User: The target is a bacterial protein containing a type IV restriction endonuclease Mrr domain. Where does this 91-residue minibinder sit on it?

Target sequence: MGLTTNQKRLLEAAKAVARELGEHGRCLSGLIGELEVCTRLDLGWRPSDGFDAVTKKGRRIQIKTRKSWSTEKVNPLGRLGRFGRKAGYLFDEGLLVELDSSFEATGIWQLGKDQIRALEEKMPGKGLHVGTFMRRGNRVL

Starting binder: SEEDLKKVGKIKAKFYKLLVELSKSGGSGSDKKIKKKLDEIMNDFREIFKKYGLSGFDAKTVLELLLESKNPKLALDVIEDLVSFAKEKAQ

Predicted complex (target, then binder):
């Protein structure tokens, strides 16, 4: 698995654009986070409505990204947005990737679908806090 | 400037039309006609971006690869970020 040659080109070009746009490059953090996770965890990048990547064994992975815009760590009280969608939980595992100010991955945490569902049912609104995901999740990077 | 703001608006409109054409052709970013139109759009952006210190070449690479991988929604999001940047700098 991992990124194709074109996807590696996309990752590097996206980082270059994001660094030039600064705060105007809001959408690029998510794209970069997905591609970084696929690189670091050897996943296939497969964006869809319910997940973003797949493992070699076909497990579906939903990825959320949070980026630090300075030397500070990401805010643990920030909200992730819900992993669950109107059609339900269409992934097997959820990942949270932390990017530093240079768009490099500094941490990846994992929770299973059932864990995410149980936690999000207790948290009406925008979904889990970053800190909750990091405390309850398994750190895998 | 007011002229640069008008140019940014026209460029955004061209990209929306390109996405409509892409949708009708089955969503392939590999189409030679689509790539030619994207080149025209990116050349227009490049002239504005050079005034404000952006290269523009990496943005074209991002957009081409997103369209080739059938990610028009992400490509639109990237265009919106470029437009947002250009509008702020053109003031």
């Amino acid at each position: 698995m991992g990124l194709t040659t074109n996807q590696k080109r996309l990752l590097e070009a996206a980082k270059a654009v994001a660094r030039e746009l600064g705060e105007h490059g809001r959408c690029l953090s998510g794209l970069i986070g997905e591609l970084e996770v696929c690189t670091r965890l050897d996943l296939g990048w497969r964006p869809s409505d319910g997940f973003d990547a797949v493992t070699k064994k076909g497990r579906r992975i939903q990825i959320k990204t949070r980026k630090s815009w300075s030397t500070e760590k990401v805010n643990p009280l920030g909200r992730l947005g819900r992993f669950g969608r109107k059609a339900g939980y269409l992934f097997d595992e959820g990942l949270l990737v932390e990017l530093d100010s240079s768009f490099e991955a500094t941490g990846i945490w994992q929770l299973g679908k059932d864990q995410i569902r149980a936690l999000e049912e207790k948290m009406p609104g925008k979904g889990l806090h970053v800190g909750t995901f990091m405390r309850r999740g398994n750190r895998v990077l | 400037s007011e002229e640069d703001l008008k140019k940014v608006g026209k460029i955004k409109a061209k990209f929306y039309k390109l996405l409509v054409e892409l949708s009708k052709s089955g969503g392939s970013g590999s189409d030679k006609k689509i790539k030619k139109k994207l080149d025209e759009i990116m050349n227009d952006f490049r002239e504005i971006f050079k005034k404000y210190g952006l290269s523009g070449f990496d943005a074209k690479t991002v957009l081409e690869l997103l369209l080739e991988s059938k990610n028009p929604k992400l490509a639109l999001d990237v265009i919106e970020d470029l437009v947002s940047f250009a509008k702020e700098k053109a003031q």

Reply: The site is largely helical. Target residues L10, A13, A14, A16, L21 and L31 offer a nonpolar surface, accompanied by N6, R9, E20 and the stretch from H24 to C27. The binder covers it with helices 3 and 4 and a loop. All structures and outcomes here are computed predictions about the interface, not measurements. Each design is compared with the best so far, called the reference.

User: What does D to Y at position 81 of the binder do?

Reply: It gives a large predicted loss. On helix 4, D81 lies against target H24, G25 and C27 and hydrogen-bonds to the backbone of R26 and C27. With tyrosine the binder cannot be placed reliably, perhaps because the ring is too bulky for this polar spot.

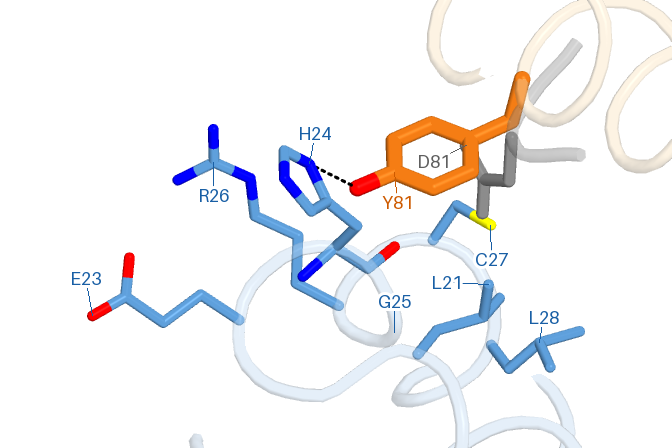
D to Y at position 81 near target H24 to C27, with the old side chain gray, the new one orange and target residues blue. Here and below, any dashes link polar atoms that lie close in one sampled model; some don't hold up in repeat predictions, and the text doesn't count them.

User: And E to T at position 88?

Reply: Predicted binding is essentially unchanged, so the reference stays. E88, on helix 4, touches target H24 and hydrogen-bonds to it. Threonine keeps only the packing, which suggests the bond adds little.

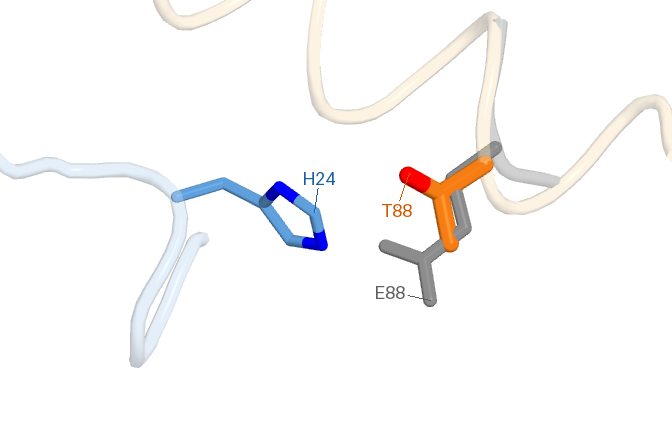
E to T at position 88, beside target H24.

User: What about D to L at position 81?

Reply: The calculation strongly disfavors it. Leucine is close to aspartate in size but cannot make its hydrogen bonds to the target backbone, and no dependable binding arrangement emerges. Polarity may therefore matter here.

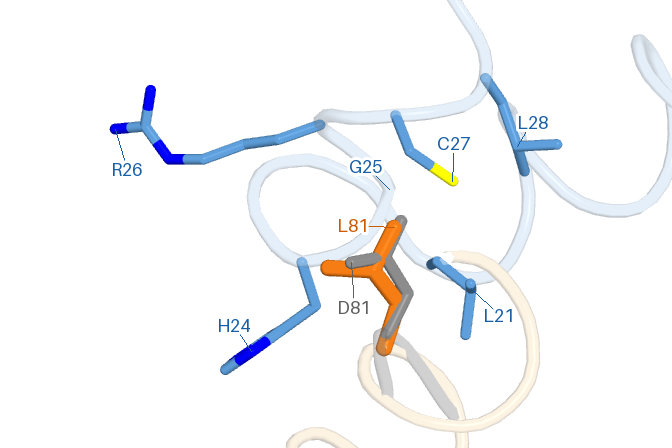
D to L at position 81, laid onto the reference pose near target H24 to C27.

User: How does A to T at position 59 fare?

Reply: It brings a predicted gain and becomes the reference. On helix 3, both alanine and threonine only graze target V17. Elsewhere, binder L54 now rests against target L21, so the benefit may come indirectly from how the neighboring loop settles.

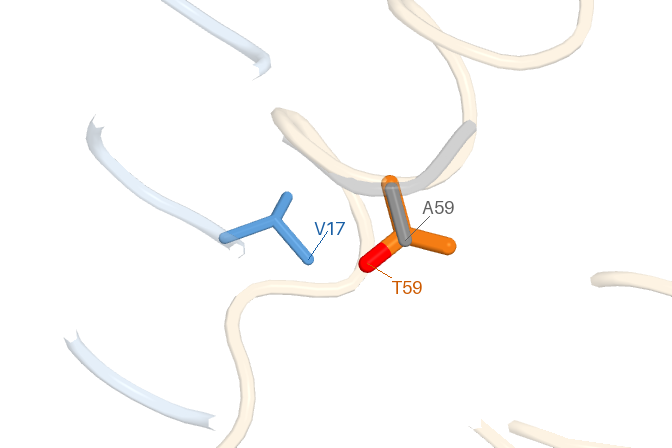
A to T at position 59, beside target V17.

User: With T59 carried forward, what does L to I at position 66 do?

Reply: The modelled interaction gets much weaker. L66 reaches from helix 3 to target L10 and L31, whereas isoleucine leaves the binder's placement uncertain. Both are hydrophobic, so shape is the likely cause: isoleucine branches closer to the backbone.

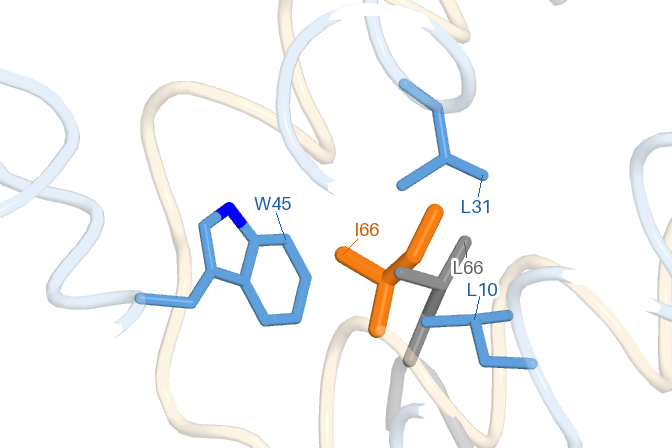
L to I at position 66, with target L10, L31 and W45.

User: And D to I at position 58?

Reply: Predicted binding is sharply reduced. D58, on helix 3, sits against target A13 and A16, and the mutant has no trustworthy pose. Those alanines might seem to invite a hydrophobic partner, but a branched one may fit poorly at such close range.

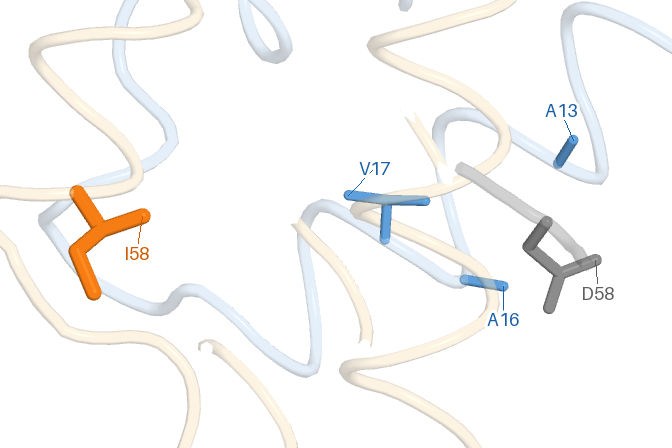
D to I at position 58, overlaid on the reference pose by target A13, A16 and V17.

User: What happens with F to R at position 85?

Reply: This design underperforms badly in silico. Arginine still reaches from helix 4 to target L21 and H24, as phenylalanine does. However, binder L54 loses target E20 and L21, and binder D81 loses G25. A flexible, charged chain probably replaces the ring poorly and unsettles the nearby packing.

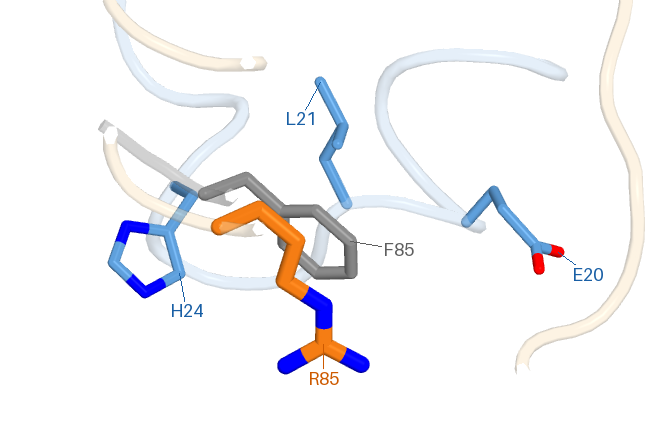
F to R at position 85, with target E20, L21 and H24.

User: What about D to G at position 81?

Reply: The result is a large predicted loss. Aspartate's hydrogen bonds disappear, and glycine only brushes target H24 and C27. Binder D58 also leaves target A13, and binder D77 leaves C27. Besides removing a polar side chain, glycine may loosen the helix.

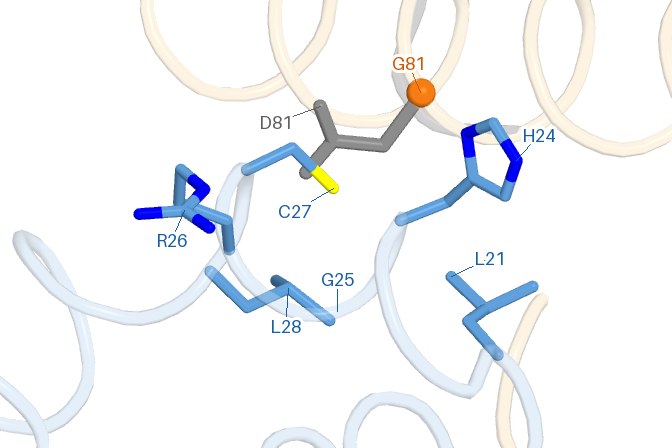
D to G at position 81, near target H24 to C27.

User: And L to V at position 54?

Reply: It is heavily disfavored by the calculation. From its loop, L54 leans on target E20 and L21, while valine makes no lasting contact. Binder S55 loses its backbone hydrogen bond to E20, and binder D58 loses target A13 and A16. Valine seems too short to keep this region seated.

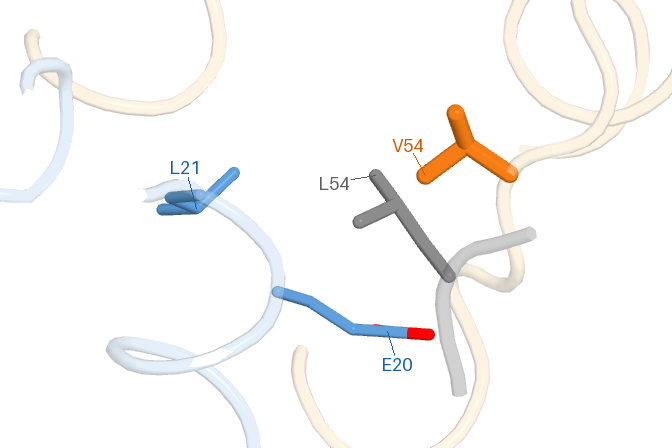
L to V at position 54, beside target E20 and L21.

User: How does D to Q at position 81 fare?

Reply: Predicted binding is improved, and Q81 joins T59 in the reference. Glutamine still packs against target H24 and C27, but trades aspartate's bonds to the backbone for a hydrogen bond to H24. A neutral polar group may suit this spot better. The contacts alone do not explain the gain, since binder L54, V62 and D77 lose their packing with target L21, L10 and C27, respectively.

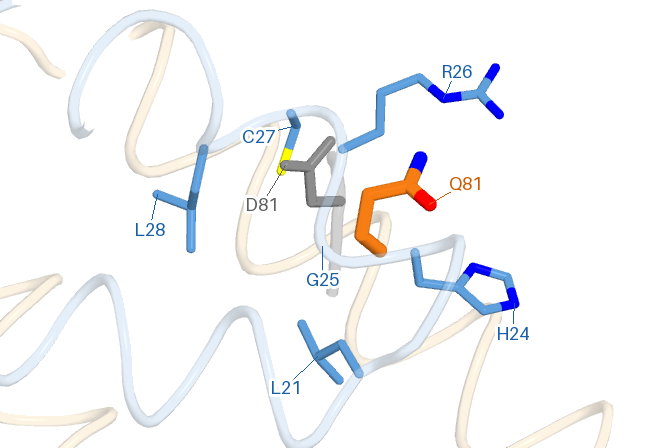
D to Q at position 81, near target H24 to C27.

User: What does M to D at position 42 do?

Reply: It causes a steep predicted loss. M42, on helix 2, has no consistent contact with the target, yet with aspartate the complex is no longer predicted with confidence. A charge here may disrupt the binder's own fold.

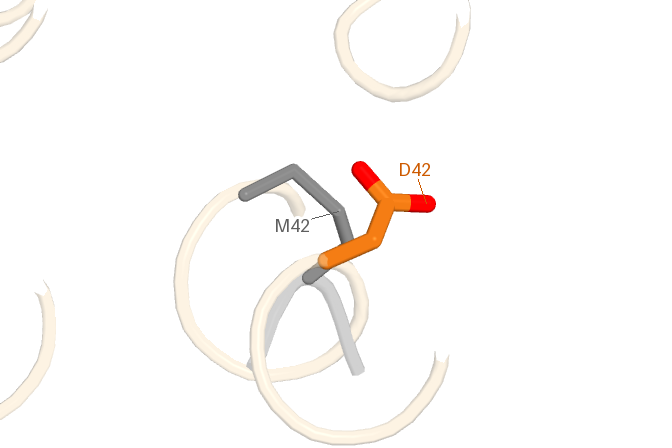
M to D at position 42, laid onto the reference pose, with no target residue close enough to draw.

User: And L to I at position 54?

Reply: The modelled interaction holds about level, so L54 stays. In this reference leucine only skims target E20 and L21. Isoleucine packs against both, while binder E88 loses its packing with target H24. Isoleucine apparently has the reach that valine lacks.

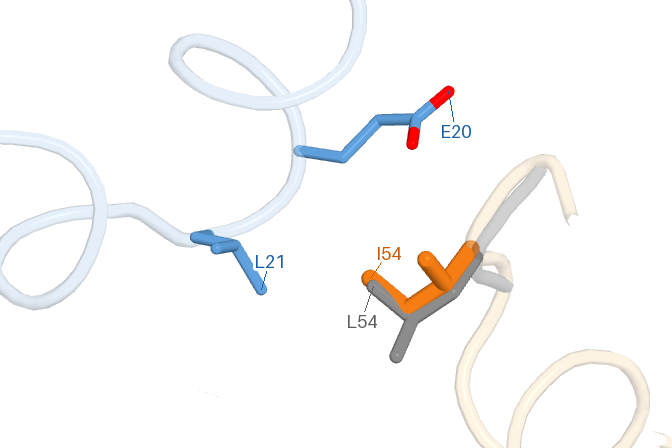
L to I at position 54, beside target E20 and L21.

User: What about S to E at position 69?

Reply: Predicted binding is reduced. S69, on helix 3, hardly reaches target W45, whereas glutamate lies against it. Binder L54 gains packing with target L21, and binder E88 loses it with H24. These contacts give no clear explanation, though shielding a carboxylate from water beside tryptophan could be costly.

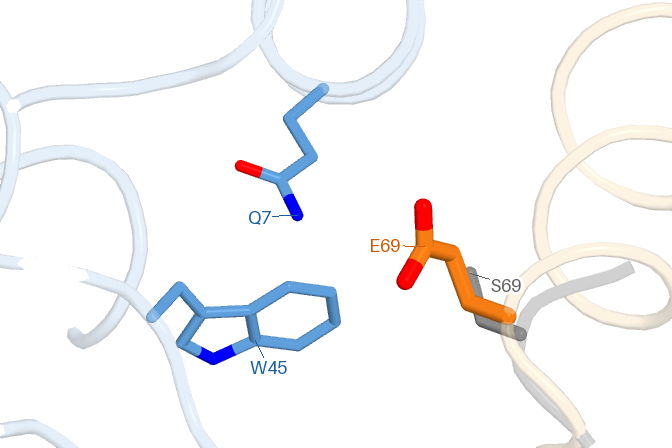
S to E at position 69, with target Q7 and W45.

User: How does I to L at position 48 fare?

Reply: The calculation shows no real preference, and I48 is kept. Neither side chain on helix 2 engages the target steadily, and the binder seems to accommodate either shape.

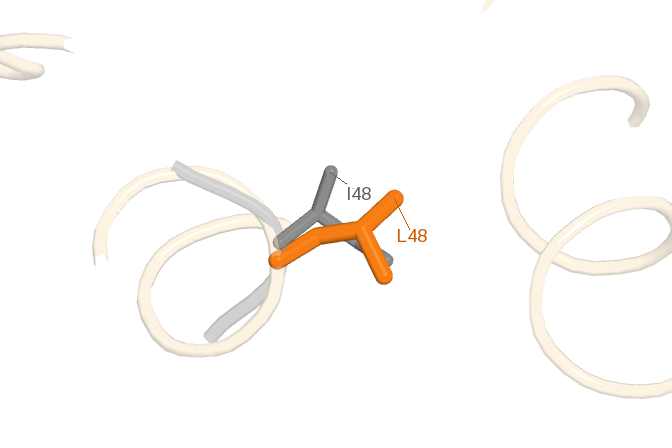
I to L at position 48, with no target residue near enough to show.

User: And E to A at position 88?

Reply: It performs about the same in silico, leaving the reference in place. Alanine gives up glutamate's hydrogen bond and scarcely meets target H24. As with threonine, that bond appears dispensable.

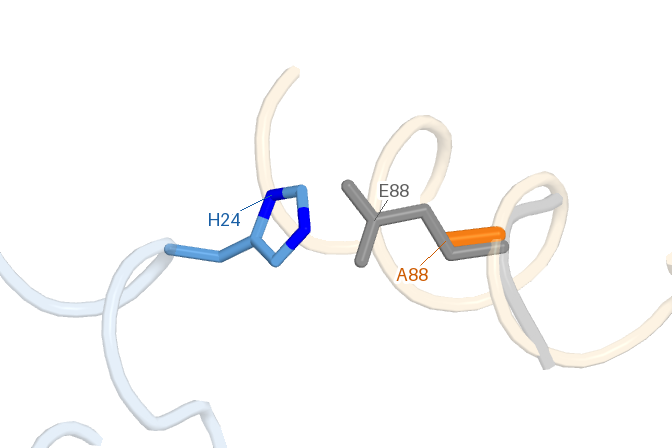
E to A at position 88, beside target H24.

User: What does Q to N at position 81 do?

Reply: Predicted binding is about unchanged, so Q81 remains. Asparagine keeps the packing against target H24 and C27 without glutamine's hydrogen bond, and binder V62 regains target L10. A neutral amide may matter more than that particular bond.

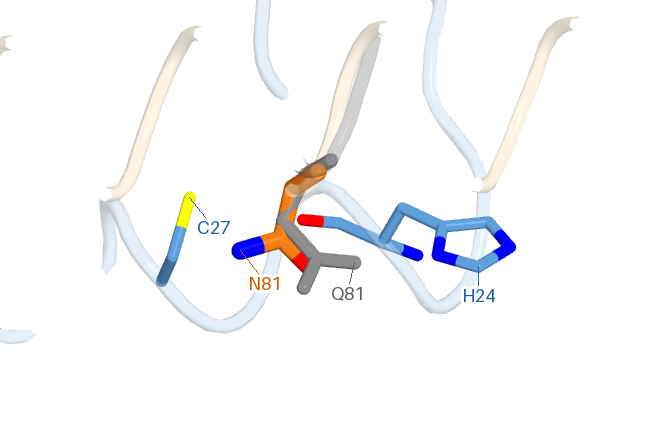
Q to N at position 81, with target H24 and C27.

User: Which design comes out best overall?

Reply: The one combining A to T at position 59 with D to Q at position 81. Together, these mutations give a large predicted gain over the start.

Final binder: SEEDLKKVGKIKAKFYKLLVELSKSGGSGSDKKIKKKLDEIMNDFREIFKKYGLSGFDTKTVLELLLESKNPKLALDVIEQLVSFAKEKAQ

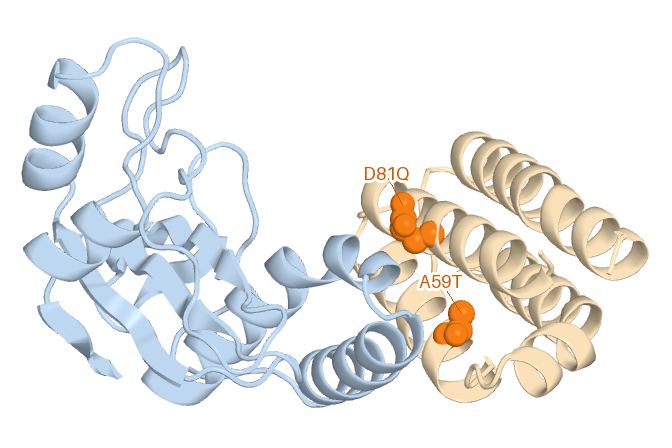
The final complex, with the target pale blue, the binder pale orange and the mutated side chains T59 and Q81 as orange spheres.

User: What does this target want from a binder?

Reply: The predictions favor well-fitted nonpolar packing with polar residues alongside. On binder helix 3, T61, V62, L65 and L66 cover the surface around target L10, A13, V17 and L31. On helix 4, L74, V78, L82 and F85 meet target L31, L28 and L21. Among the side chains compared, the calculation prefers leucine at binder position 66, phenylalanine at 85, aspartate at 58 and threonine at 59.

Binder position 81, facing target H24 and C27, does best with a neutral amide. Position 54 appears to need the length of leucine or isoleucine, next to the backbone bond from binder S55 to target E20. Position 88 tolerates smaller residues, and 48 accepts leucine.

The predictions argue against tyrosine, leucine or glycine at 81, isoleucine at 58 or 66, and valine at 54. They also disfavor new charges in the form of arginine at 85, glutamate at 69 and aspartate at 42, even though that last position lies away from the interface.